Target, mRNA interferase: MTERSLRPWQVWWVDFNPRIGHEQAGLRPAVVISTAFECALPNGLTIVVPCTNTDRSLPYQPRLGSLNQPTFAMCDHVKSISQQRLRRRHSARITPEEIDRIKFALRGIIDIN

Starting antibody Fv, numbered sequentially along each chain: VH: QVQLVQSGAEVKKPGSSVKVSCKASGGSVSKQLLSWVRQAPGQGLEWMGWIHSFLEATNYAQKFQGRVIITADESSNTAYMELNSLKSEDTAVYYCAKLDVVVQLGGGLKLVYFINIWGQGTMVTVSS VL: DIVLTQTPLSLPVSLGDQASISCRSSQSLQLGEGINGLHWYLQKPGQSPKLLIYKATDRASGVPDRFSGSGSGTDFTLKISRVEAEDLGVYFCSQVDQSPRITFGAGTKLELK

The predicted pose of the binder on its target:
């Protein structure tokens, strides 16, 4: 079952259709940022950072060099989604350095002190 | 509080390059969104570009694209702006400046950026 | 490209006068309801610029309450209720877009009559 394999910092192909407002649309990579505890909750939700292949040179969209195409983690688009939108796990593993950059960017956006 | 201290005044010949340094204290240079802004004598302010080295992001004003290189060195806690192919029109005071960001909600997350902290400026004079 | 037009370019005053400086943007700087990305700086002779007002209306730390900012969208105003000698210098408006890319107004010189 896919939710049992869901863990923090995995990259998944996520279905963002239908599009709502200015949200990222279509099948796109996203980084799971939910804790292991939240991933295991029976509420069917997870918190992700959507990715884009468009380099907008934005400081809060750090580059993920571990994926085999140009990919940028849109930390300013962080959102909660249904786990049913997680279509398949991406084969890439993001590095500890990339994780640290995403964490740093999110701390600049979310008041979690 | 982050503070920014810049290198001293320089006199350069046309066609040469200048590299201005900006040393941070009270915080890591690599974790700041650092911008470079210049001001020709008696003129207004002109944005050149910025770097966030920890997030590996840079952006250059179109006017300076191809002539300016902005870098940071974490080991010395210093950022640099290098301007190549200098002309007399490049005579100016060069400032490094820290961009702050505040987060606002307005149909999603909105990031409001502004310069809060300025270095003291570095006069660069380009003359024959 | 966003262009900021300041008026007047020179503003002669007597100490104790009220002063008013205008900044007009070529595009709306409204980022959301009540949120405007327009900022004001004062540059005293021989000094770096210093932040006075950010988000059109918010005073920076240590800025006296005789400074107030107003406006929204494309039209913004900086007011000084009672000009003091330390207020003399050049005032710049500035905007930072979502990239973030920065532009400045040409400046308004506040000077004694």

All structures and effects on binding described here are computed, not measured.

## Mutant 1

What follows from W to S at position 50 and H to D at position 52, in heavy-chain CDR-H2?

Prediction: Affinity is computed to be far lower. In the parent sequence, W50 rests against target P59 and H52 against target F104; the mutant cannot be placed reliably. Small polar side chains probably cover these nonpolar residues poorly, though neither substitution is tested alone.

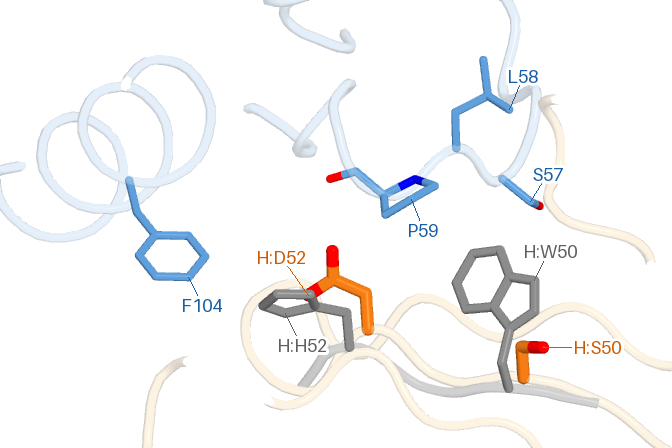
Heavy-chain W50 to S and H52 to D overlaid on the parent pose (old gray, new orange), with target S57, L58, P59 and F104 (blue). Only one of the repeated predictions is pictured each time, with dashes for its possible hydrogen bonds; the text goes by what most predictions agree on, which may be fewer bonds.

## Mutant 2

How does T to W at position 58, in heavy-chain CDR-H2, fare?

Prediction: The calculation favors it, and W58 joins the parent sequence. Both side chains only graze target S57, so the contacts do not explain the gain.

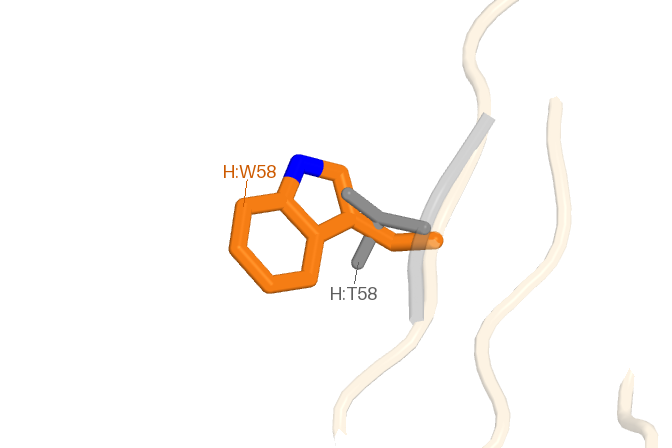
Heavy-chain T58 to W, with no target residue near enough to draw.

## Mutant 3

What about F to I at position 54, in heavy-chain CDR-H2?

Prediction: It is strongly disfavored. F54 lies against target D100, R101 and F104, with a backbone hydrogen bond to R101. Isoleucine yields no dependable pose, suggesting that the flat ring matters beyond being hydrophobic.

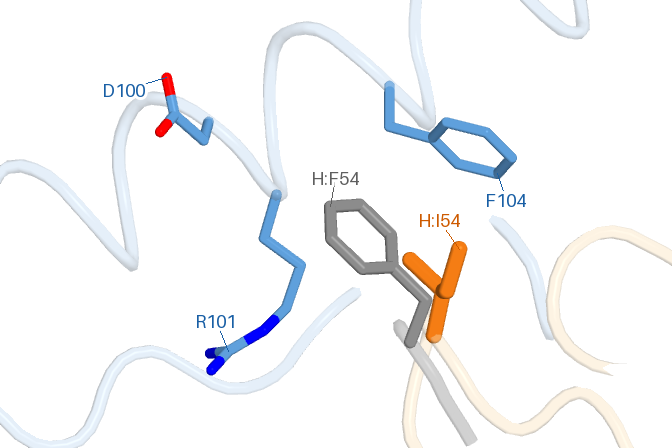
Heavy-chain F54 to I, with target D100, R101 and F104.

## Mutant 4

What happens with heavy-chain L to F at position 33 (CDR-H1), L to D at position 55 (CDR-H2) and V to A at position 103 (CDR-H3)?

Prediction: Modelled affinity is much lower. L33 originally meets target P59, L55 meets target P59, R101 and F104, and V103 meets target I109. The mutant's placement is uncertain. Burying aspartate's charge may be costly, but the three effects cannot be separated.

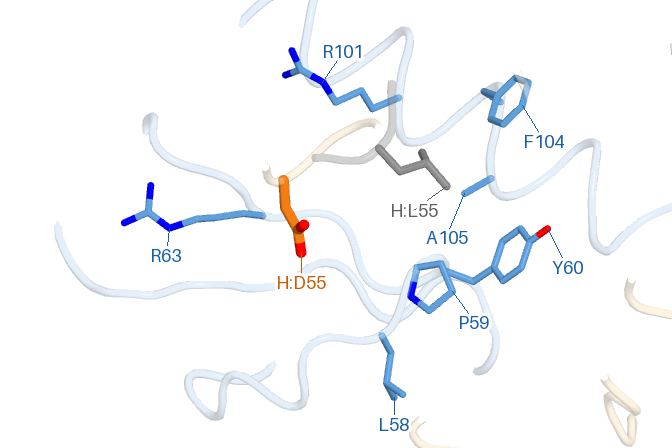
Heavy-chain L55 to D overlaid on the parent pose, near target P59, R101 and F104.

## Mutant 5

What does L to Y at position 33, in heavy-chain CDR-H1, do alone?

Prediction: The calculation strongly disfavors it. Leucine touches target P59, whereas tyrosine gives no convincing complex. The space may be too tight for an aromatic ring, which would also fit mutant 4.

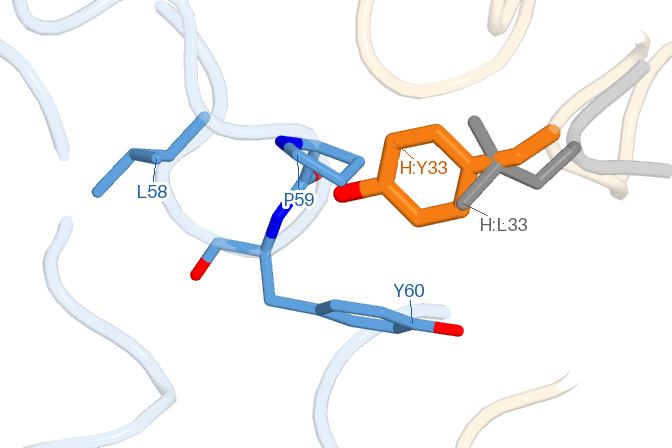
Heavy-chain L33 to Y overlaid on the parent pose, with target L58, P59 and Y60.

## Mutant 6

How do heavy-chain Y to K at position 113 (CDR-H3) and light-chain P to A at position 100 (CDR-L3) fare?

Prediction: Expected affinity is far lower. Heavy-chain Y113 covers target P59 and Y60, and light-chain P100 also meets P59. No trustworthy pose emerges, perhaps because charged lysine and small alanine replace that ring packing poorly.

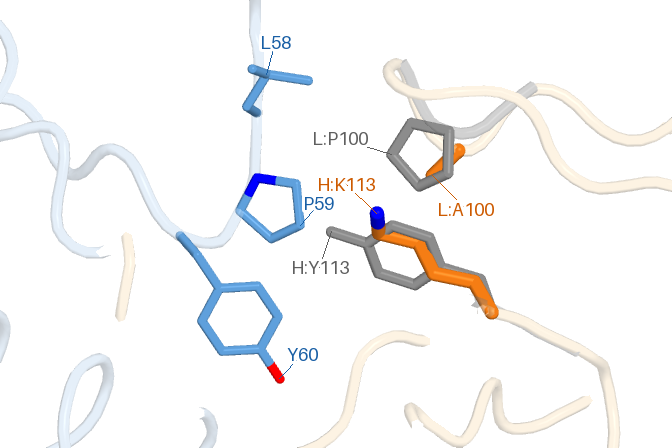
Heavy-chain Y113 to K and light-chain P100 to A overlaid on the parent pose, with target L58, P59 and Y60.

## Mutant 7

What comes of L to I at position 111 and Y to S at position 113, in heavy-chain CDR-H3?

Prediction: The pair is heavily disfavored. L111 contacts target Y60, D76 and I109, while Y113 contacts target P59 and Y60. The mutant's binding mode is unresolved; altered branching, the missing ring or both could be responsible.

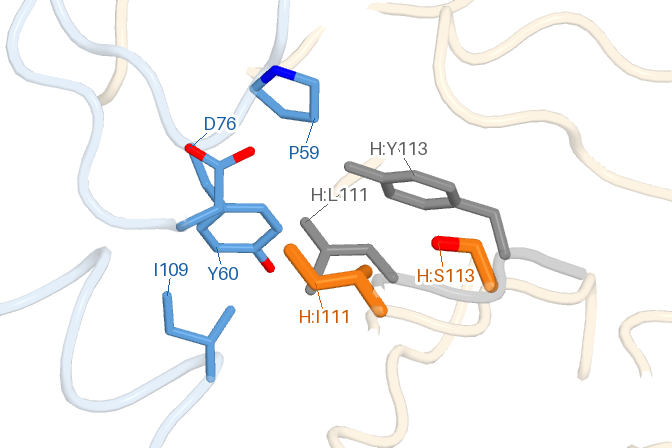
Heavy-chain L111 to I and Y113 to S, with target P59, Y60, D76 and I109.

## Mutant 8

What is the effect of heavy-chain K to S at position 31 (CDR-H1) and L to V at position 55 (CDR-H2)?

Prediction: Computed affinity is much lower. Both original residues touch target F104, and L55 also reaches target P59 and R101. The shorter replacements may fall short of this surface, although there is no reliable pose to check.

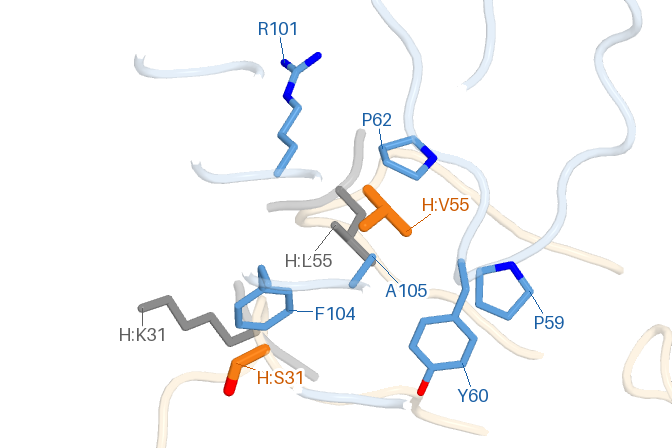
Heavy-chain K31 to S and L55 to V, near target P59, R101 and F104.

## Mutant 9

What does N to Q at position 59, in heavy-chain CDR-H2, change?

Prediction: Modelled affinity is higher, and Q59 is kept. Asparagine makes no lasting contact, whereas glutamine lies against target S57 and hydrogen-bonds to its backbone. The extra methylene apparently brings the amide within reach.

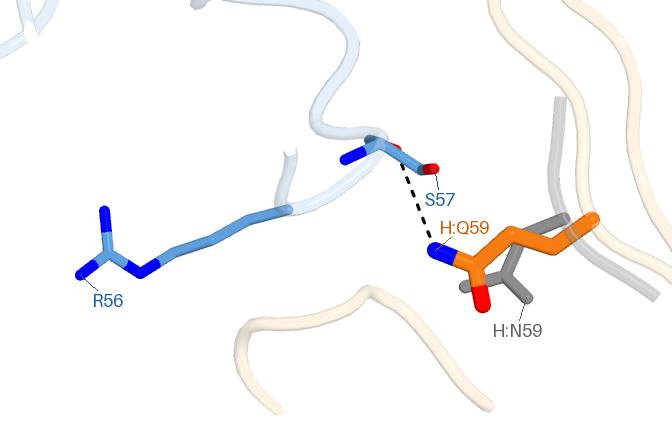
Heavy-chain N59 to Q, with target R56 and S57.

## Mutant 10

What results from heavy-chain H to F at position 52 (CDR-H2) and V to L at position 101 (CDR-H3), plus light-chain Q to V at position 98 (CDR-L3)?

Prediction: The calculation favors the set, and all three enter the parent sequence. Heavy-chain F52 keeps histidine's contact with target F104 and adds target P59 and Y60. Heavy-chain position 101 still meets target Y60, and light-chain position 98 still only brushes target L58. Heavy-chain L55 trades target P59 for A105. A less polar ring bridging the target's loop and helix plausibly helps, but its contribution is not isolated.

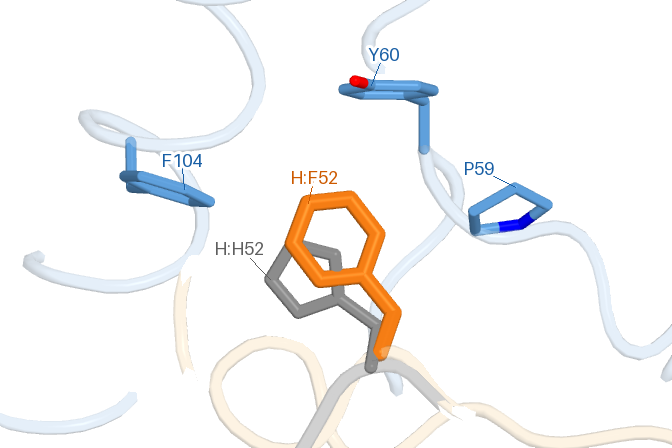
Heavy-chain H52 to F, with target P59, Y60 and F104.

## Mutant 11

What about heavy-chain Y to M at position 113 (CDR-H3) with light-chain S to L at position 99 (CDR-L3)?

Prediction: Together they are strongly disfavored. Heavy-chain Y113 sits against target P59 and Y60, while light-chain S99 skims target S57, L58 and P59. The mutant has no clear placement. Losing the ring may hurt, or leucine may crowd the target loop.

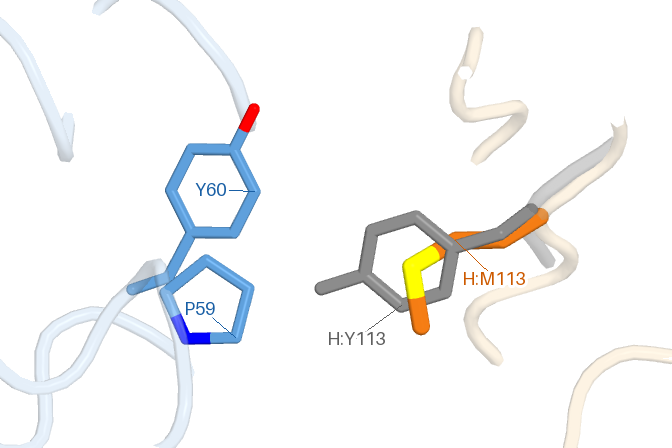
Heavy-chain Y113 to M overlaid on the parent pose, with target P59 and Y60.

## Mutant 12

How does L to T at position 111, in heavy-chain CDR-H3, fare?

Prediction: Expected affinity is far lower. Leucine contacts target Y60 and D76, but threonine holds no steady contact, probably because it is shorter and more polar. Heavy-chain Q59 also loses its packing and hydrogen bond with target S57.

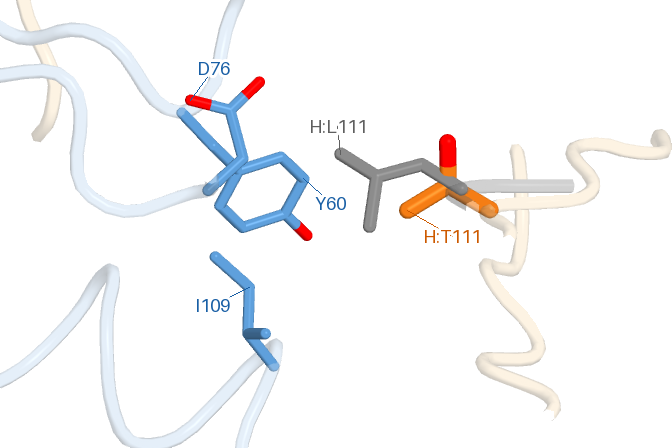
Heavy-chain L111 to T, with target Y60, D76 and I109.

## Mutant 13

What follows from heavy-chain L to I at position 109 (CDR-H3) and light-chain P to L at position 100 (CDR-L3)?

Prediction: Computed affinity is higher, and both are carried forward. The isoleucine retains target D76 and adds target I109; the light-chain leucine retains target P59 and adds target L58. Heavy-chain L55 and A57 gain contact with target P59, while heavy-chain F52 and L55 lose target Y60 and A105, respectively. Either substitution may improve the nonpolar fit.

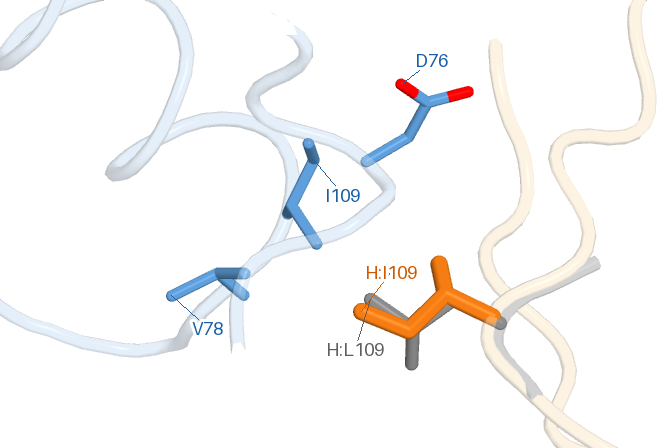
Heavy-chain L109 to I, with target D76, V78 and I109.

## Mutant 14

What happens with heavy-chain G to S at position 106 (CDR-H3) and light-chain D to S at position 97 (CDR-L3)?

Prediction: The pair is favored and kept. Neither position steadily touches the target before or after, and heavy-chain L55 loses a contact with target Y60, so the contacts leave this gain unexplained.

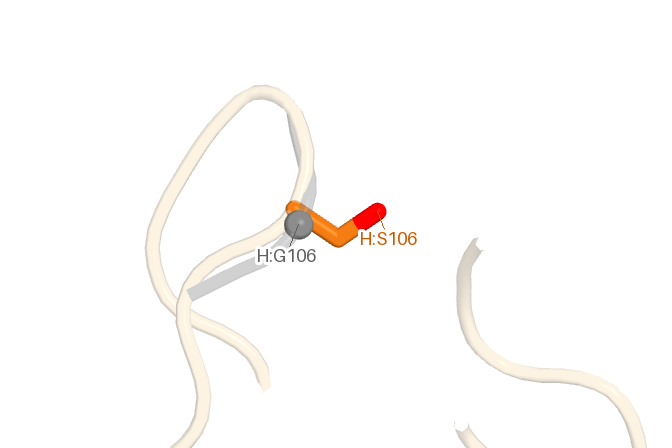
Heavy-chain G106 to S, with no target residue near enough to draw.

## What the predictions favor

Mutant 14 is the best overall, with a confidently modelled interface and far higher predicted affinity than the start: VH: QVQLVQSGAEVKKPGSSVKVSCKASGGSVSKQLLSWVRQAPGQGLEWMGWIFSFLEAWQYAQKFQGRVIITADESSNTAYMELNSLKSEDTAVYYCAKLDLVVQLSGGIKLVYFINIWGQGTMVTVSS VL: DIVLTQTPLSLPVSLGDQASISCRSSQSLQLGEGINGLHWYLQKPGQSPKLLIYKATDRASGVPDRFSGSGSGTDFTLKISRVEAEDLGVYFCSQVSVSLRITFGAGTKLELK

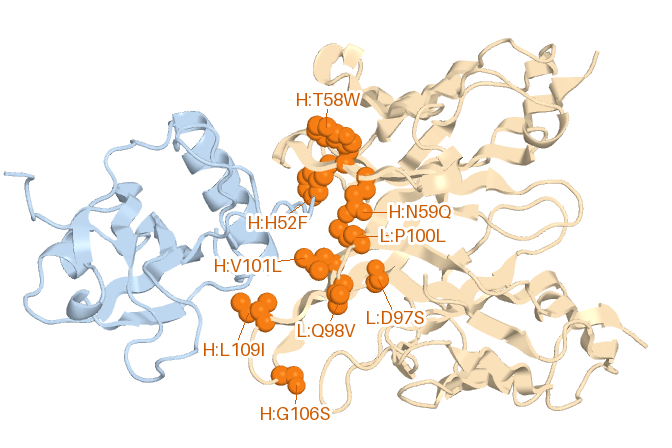
The final complex, with the target pale blue, the binder pale orange and side chains changed from the start as orange spheres.

The predictions favor aromatic and aliphatic cover over the target's L58, P59 and Y60 loop and its helical F104 and I109. Heavy-chain W50, F52, F54 and Y113 supply the rings. Heavy-chain L55, L101, V103, I109 and L111, with light-chain L100, supply the aliphatic packing. Among polar contacts, heavy-chain Q59 reaches the backbone of target S57, and heavy-chain E56, never varied, forms a salt bridge with target R101.

Single substitutions in the heavy chain argue against a bulky ring at position 33, losing the ring at 54, or a short polar residue at 111. Replacing heavy-chain W50, L55 or Y113 also looks risky, although that evidence comes only from combined substitutions.